The target was a helix-hairpin-helix domain-containing protein from Actinomycetes, possibly a single domain of it. Its site comprised short helical stretches, an acidic loop and the C-terminal tail, and the binder was a nanobody.

Target sequence: MSAGARCLGRSLSAMSTTNDAGPVFDGVKIGRPATGALLAAGYRTLPDLPDDLDALLRLHGVGPKAVGLLHEALSSAP

Starting nanobody: QVQLQESGGGVVGPGGSLRLACAFSGRTDYLRAFAWFRQTPGEERDFVAAITWKAGKTSYGDFVEGRFTITRDNAKNTVNLQMNFLKPEDTADYYCAAGVTSSSRENYIYWGQGTQVTVSS

The two are predicted to dock like this:
């Protein structure tokens, strides 16, 4: 489920839900596979992420580089 | 962006109890790991206790020996340390710390100013 459909019926961009997202998860550029995996697992924003970021490694498409980028983003949030 | 403020320190006799509180404010919705550390002059900080924010999982330094209990209050944005059966060797500055993940790569990025606990003979 790489690029998803950009359907109508919602506001712009619609739409869409998980798998039409690009490489950016809540402002963090972690790549298309990782972004899609997080959205498919039900995570939509950085505050949705679990206590233990290493738990995300069990998701297909999420590797150590993506987790490291999320950790850096969370640590440097304003 | 995040501030931590400890309270509850003081002077107590051996065998006494104290309850420390850590209130955090600011952009707290990313915080996931909380801990207490302590430090005596000339020594490195010692790990006392930790708790994870969503799951509430706890861990303790070996010297605690069941005498301290860490808890969290999600509604009040506080983390507390109940300290019982205090000994003179528990005398130290106690610091609250917070970070964004509880993983083995955890970083405690935010620190309070410390609160002194003195167990006098």
């Amino acid at each position: 489920m790489s690029a998803g459909a950009r359907c109508l019926g919602r506001s712009l961009s619609a739409m869409s839900t998980t798998n039409d997202a690009g490489p950016v998860f809540d402002g963090v550029k972690i790549g298309r596979p990782a972004t899609g995996a997080l959205l498919a697992a039900g995570y939509r924003t950085l505050p949705d992420l679990p206590d233990d970021l290493d738990a995300l490694l069990r998701l297909h498409g999420v590797g150590p580089k993506a987790v490291g980028l999320l950790h850096e983003a969370l640590s440097s949030a304003p | 962006q995040v501030q931590l403020q400890e309270s509850g320190g003081g002077v107590v006799g051996p065998g006494g109890s104290l309850r420390l509180a850590c209130a955090f404010s600011g952009r707290t919705d990313y915080l996931r790991a909380f801990a207490w550390f302590r430090q005596t002059p000339g020594e490195e900080r010692d790990f006392v206790a930790a708790i994870t924010w969503k799951a509430g999982k706890t861990s303790y330094g070996d010297f605690v020996e069941g005498r301290f209990t860490i808890t969290r209050d999600n509604a009040k944005n506080t983390v507390n340390l109940q300290m019982n059966f205090l000994k003179p060797e528990d005398t130290a500055d106690y610091y609250c710390a917070a970070g964004v993940t509880s993983s083995s790569r955890e970083n405690y990025i935010y620190w309070g100013q410390g609160t002194q606990v003195t167990v006098s003979s």

All structures were computed, and every verdict on binding was a prediction from scoring a modelled interface, with nothing measured. Numbering runs sequentially along each chain rather than by an antibody scheme.

Initially, all three of the nanobody's binding loops (CDRs) converged on target Asp51. CDR1 also reached the tail, while CDR3 lay against target Asp54, His71, Leu74 and Ser75. Each variant was made from, and compared with, the working design, meaning the best so far.

## Variant 1

W53N+T101Y replaced Trp53, which only grazed target Asp51, and Thr101, which hydrogen-bonded to the target backbone at Asp51 and Leu53 and touched Leu53 and His71. Predicted binding was greatly reduced. No reliable pose emerged; tyrosine may have been too bulky, though neither mutation was tested alone.

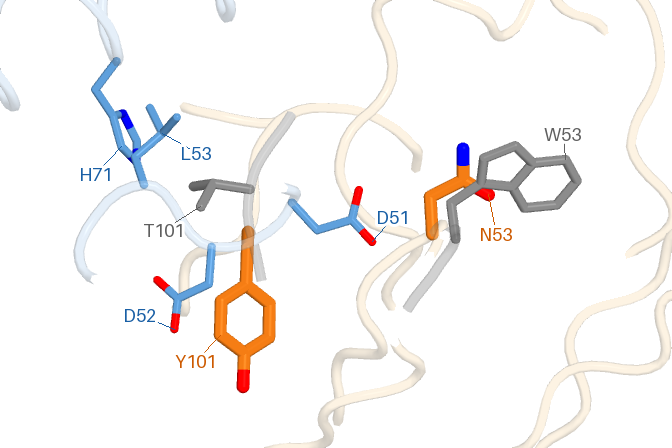
W53N+T101Y, with old side chains gray, new ones orange, and target Asp51, Leu53 and His71 blue. Here and below, any dashes link polar atoms that lie close in one sampled model; the discussion ignores those that don't recur across predictions.

## Variant 2

S103E changed a CDR3 serine resting against target Asp54. The variant was predicted to bind far more weakly. Its placement was uncertain, plausibly because glutamate brought negative charge beside that aspartate.

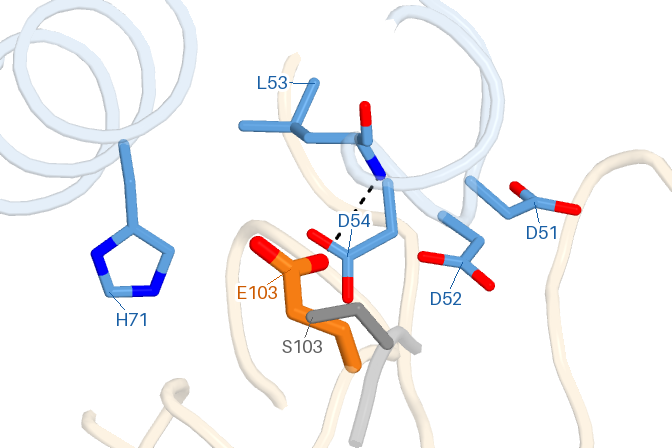
S103E beside target Asp51, Asp52 and Asp54.

## Variant 3

Y30H altered the CDR1 tyrosine covering target Leu46, Pro47, Leu74 and Ala77. Predicted affinity was lower. Histidine reached only Pro47 and Leu74, although binder Val100 and Ser102 gained packing against target His71 and Asp51, respectively. The smaller, more polar ring probably covered this hydrophobic patch less well.

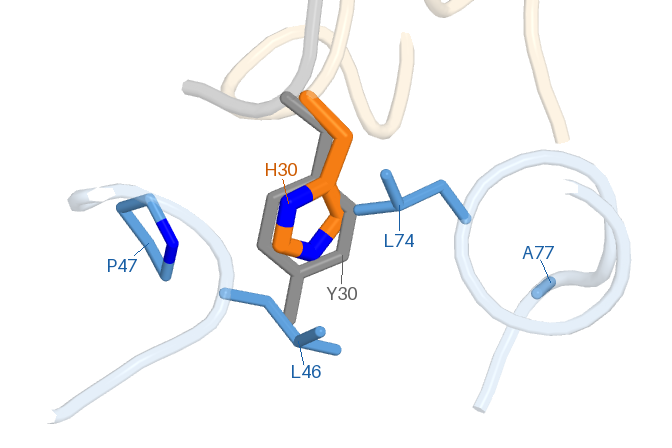
Y30H with target Leu46, Pro47, Leu74 and Ala77.

## Variant 4

R32F removed a CDR1 arginine that hydrogen-bonded to the target's Pro47 backbone and leaned on Asp51. This was predicted to impair binding severely. No convincing complex formed, perhaps because phenylalanine could neither donate that bond nor complement the acidic loop.

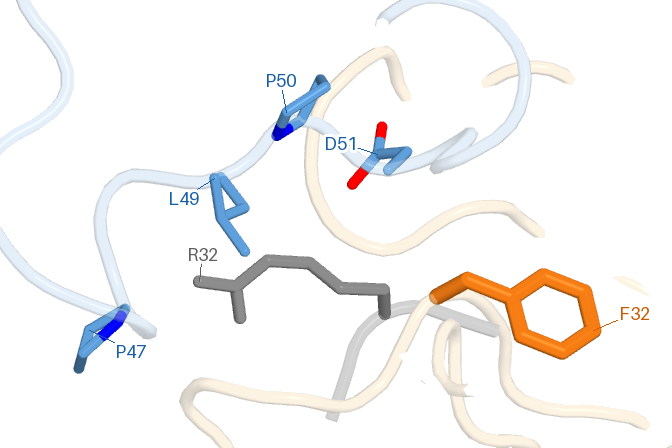
R32F overlaid on the earlier pose, near target Pro47 and Asp51.

## Variant 5

R27D+R105Y exchanged Arg27, which touched target Pro78, and Arg105, which formed a salt bridge with target Asp54. The pair was far inferior by the score. The pose was unresolved, and losing positive charge against an acidic site was a likely cause.

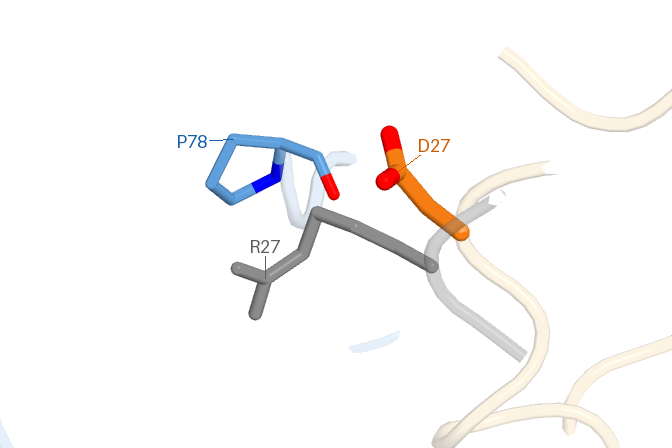
R27D beside target Pro78.

## Variant 6

Y30W+R32S changed both the tyrosine on the target's hydrophobic patch and the arginine bonded to its Pro47 backbone. Predicted affinity was much lower. Without a dependable pose, crowding by tryptophan could not be distinguished from loss of the arginine.

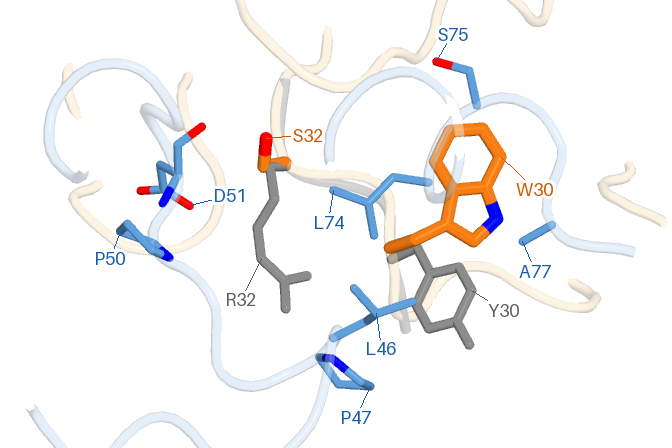
Y30W+R32S overlaid on the earlier pose, with target Pro47, Asp51 and Leu74.

## Variant 7

R27H replaced the CDR1 arginine lying against target Pro78. Predicted binding was improved, and this became the working design. His27 packed against target Ala77 as well as Pro78 and hydrogen-bonded to the Pro78 backbone. A compact ring may have fitted the tail better than a long, flexible chain.

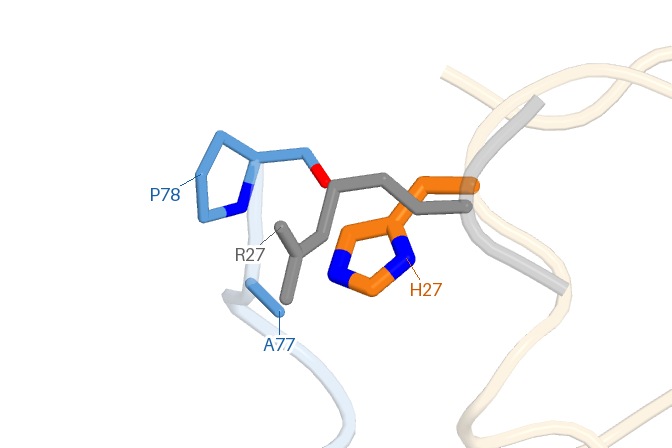
R27H with target Ala77 and Pro78.

## Variant 8

A55E+E106Y altered Ala55, whose backbone hydrogen-bonded to target Asp51, and Glu106, which had no lasting target contact. The variant was predicted to bind much more weakly. It could not be placed reliably; repulsion between the new glutamate and target Asp51 was one possible reason.

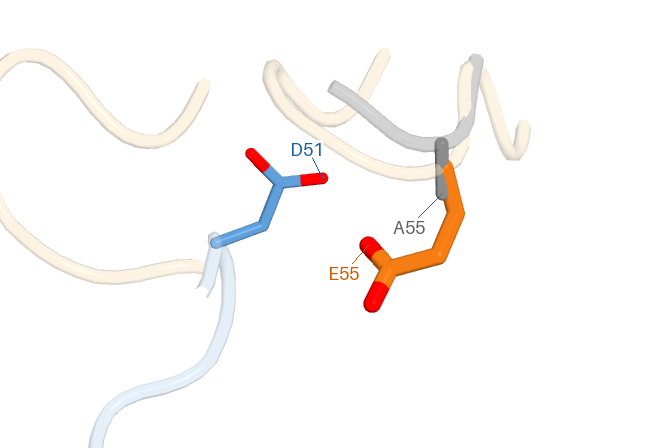
A55E overlaid on the earlier pose, beside target Asp51.

## Variant 9

E106Y+I109Q changed the same unengaged glutamate and Ile109, which rested on target Ser75. Predicted affinity was higher, and both mutations joined His27 in the working design.

Tyr106 lay against target His71, and Gln109 hydrogen-bonded to target Ser75. Binder Ser102 gained a hydrogen bond to the target's Asp52 backbone and Ser103 one to its Asp54, while Val100 lost touch with Ser75. An aromatic partner for histidine and a polar partner for serine both made chemical sense, but neither mutation could be credited separately.

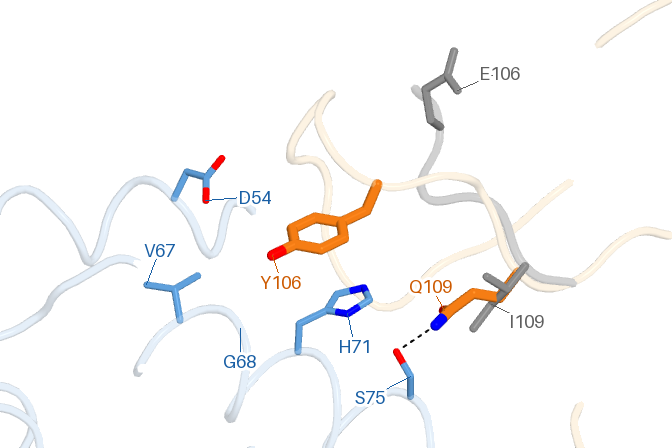
E106Y+I109Q near target His71 and Ser75, with the old binder overlaid on the new pose.

## Variant 10

K54Y+R105D replaced Lys54, which hydrogen-bonded to the target backbone at Pro47, Asp48 and Leu49, and Arg105, the salt-bridge partner of target Asp54. Predicted binding was sharply reduced.

Tyr54 retained the lysine's contacts with target Asp51, but of those backbone bonds it kept only the one to Pro47. Asp105 put like charge beside target Asp54. Binder Gln109 lost its bond to target Ser75, whose backbone bonded to binder Tyr110. Both mutations plausibly worsened the electrostatic match.

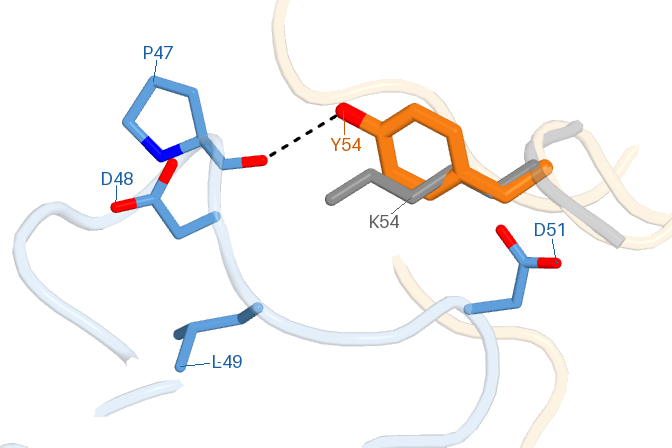
K54Y with target Pro47, Asp48, Leu49 and Asp51.

## Variant 11

H27R+Y106S changed His27, then touching target Ala77 and Pro78, and Tyr106, which lay on target His71. The result was markedly inferior by the score. Arg27 touched and hydrogen-bonded to Pro78 but missed Ala77, while Ser106 touched and hydrogen-bonded to His71. The contacts did not readily explain so large a drop, though ring packing may have mattered more than hydrogen bonds here.

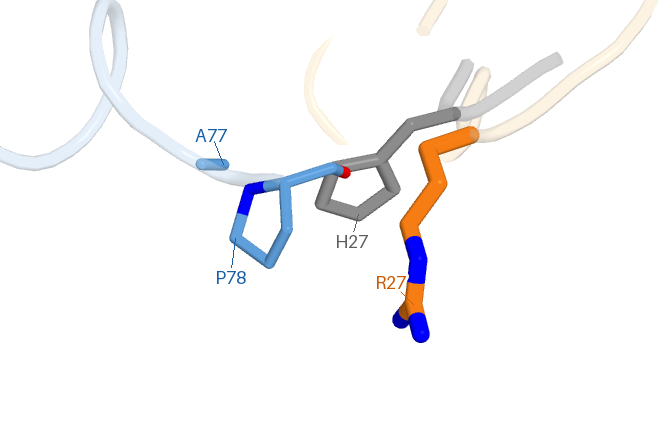
H27R beside target Ala77 and Pro78.

## Variant 12

K54E reversed the charge of the CDR2 lysine bonded to the target backbone from Pro47 to Leu49. It was predicted to impair binding greatly. No trustworthy pose remained, probably because glutamate cannot donate hydrogen bonds to carbonyls and would repel nearby aspartates.

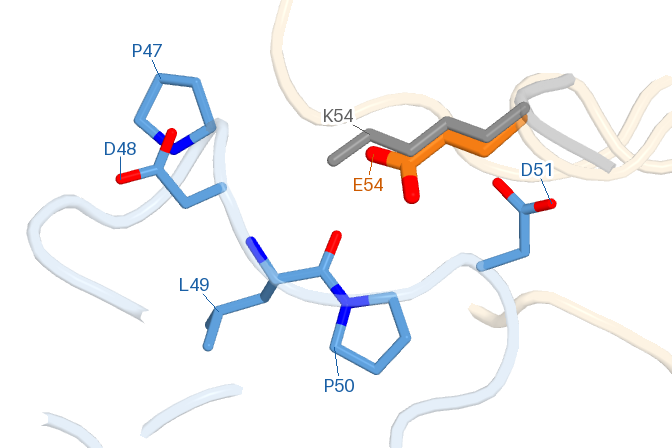
K54E overlaid on the earlier pose, with target Pro47, Asp48, Leu49 and Asp51.

## Variant 13

T101I+S103T altered Thr101, bonded to the target's Asp51 and Leu53 backbone, and Ser103, bonded to its Asp54. Predicted affinity was far lower. The model gave no clear arrangement; losing the hydroxyl at 101 or adding a methyl at 103 could have disturbed a close polar fit.

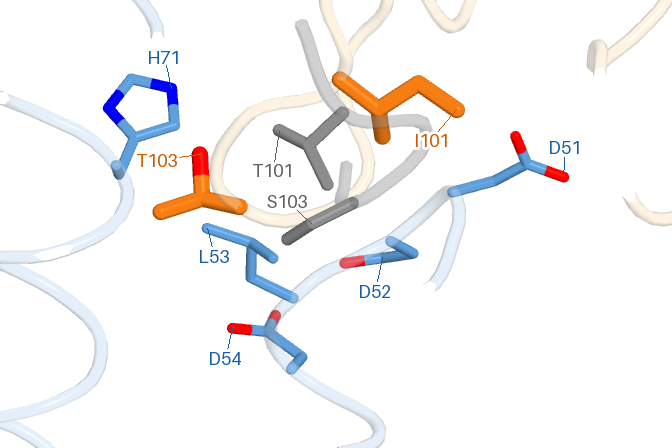
T101I+S103T near target Asp51, Leu53 and Asp54.

## Variant 14

Y30I+V100P changed Tyr30, on the hydrophobic patch, and Val100, which also touched target Leu74. Predicted binding was strongly reduced. Both new residues touched only Leu74. Binder Ser102 and Gln109 lost their bonds to target Asp52 and Ser75, and Ser103 its packing on target Asp54. Isoleucine apparently covered too little surface, and proline may have reshaped CDR3.

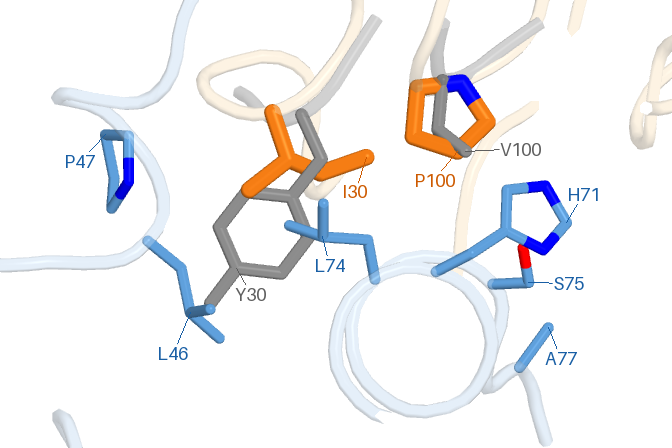
Y30I+V100P with target Leu46, Pro47, Leu74 and Ala77.

## Variant 15

Y30D+Y106F replaced the tyrosines facing the target's hydrophobic patch and its His71. This variant was predicted to bind far more weakly. It had no well-defined pose. Placing a charge on the patch seemed costlier than removing a hydroxyl, but the effects were not separated.

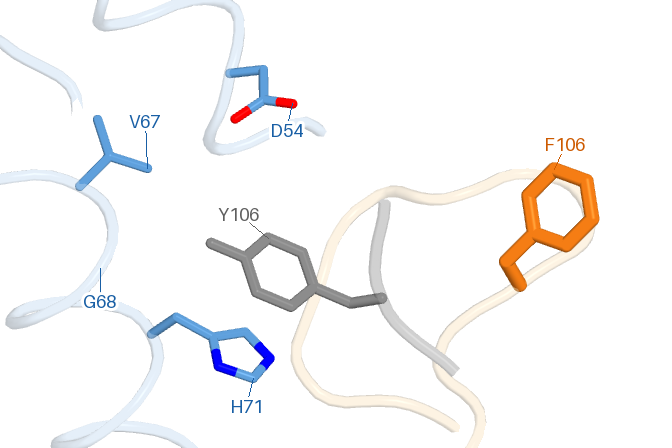
Y106F overlaid on the earlier pose, near target Val67, Gly68 and His71.

## Variant 16

S102E changed the CDR3 serine hydrogen-bonded to the target backbone at Asp51 and Asp52. By the score, it was greatly inferior. No credible pose was found, suggesting that a long acidic side chain could not sit so close to the acidic loop.

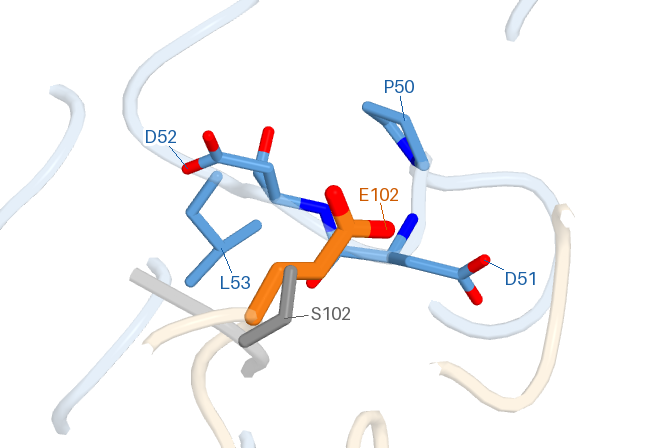
S102E overlaid on the earlier pose, beside target Asp51 and Asp52.

## Variant 17

Y30V+R105G shortened Tyr30 on the hydrophobic patch and removed the arginine paired with target Asp54. Predicted affinity was much lower. The binder's position was uncertain, consistent with losing both surface coverage and a salt bridge.

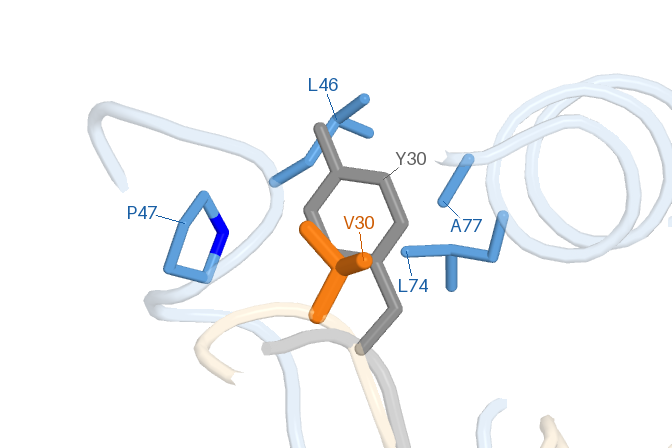
Y30V with target Leu46, Pro47, Leu74 and Ala77.

## The resulting design

The best design was variant 9, carrying R27H+E106Y+I109Q. It was predicted to bind much more tightly than the starting nanobody, with a confidently modelled interface.

Final sequence: QVQLQESGGGVVGPGGSLRLACAFSGHTDYLRAFAWFRQTPGEERDFVAAITWKAGKTSYGDFVEGRFTITRDNAKNTVNLQMNFLKPEDTADYYCAAGVTSSSRYNYQYWGQGTQVTVSS

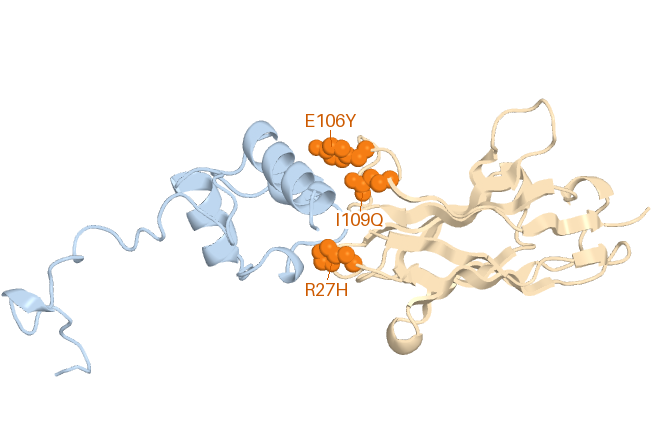
The final complex, with the target pale blue, the binder pale orange and the mutated side chains as orange spheres.

The predictions favored a binder that surrounded the target's acidic loop with hydrogen-bond donors and positive charge. Binder Arg32 and Lys54 engaged the target backbone, Thr52 and the Ala55 backbone held target Asp51, and Arg105 paired with target Asp54. Small hydroxyl side chains suited binder positions 101 to 103.

Around that core, they favored tyrosine at 30 over the hydrophobic patch, histidine at 27 against the tail, and Tyr106 together with Gln109 along the target helix bearing His71 and Ser75. They disfavored acidic residues at binder positions 54, 102 and 103, phenylalanine at 32, and every replacement tried for Tyr30 or Arg105, although most of those came paired with another mutation.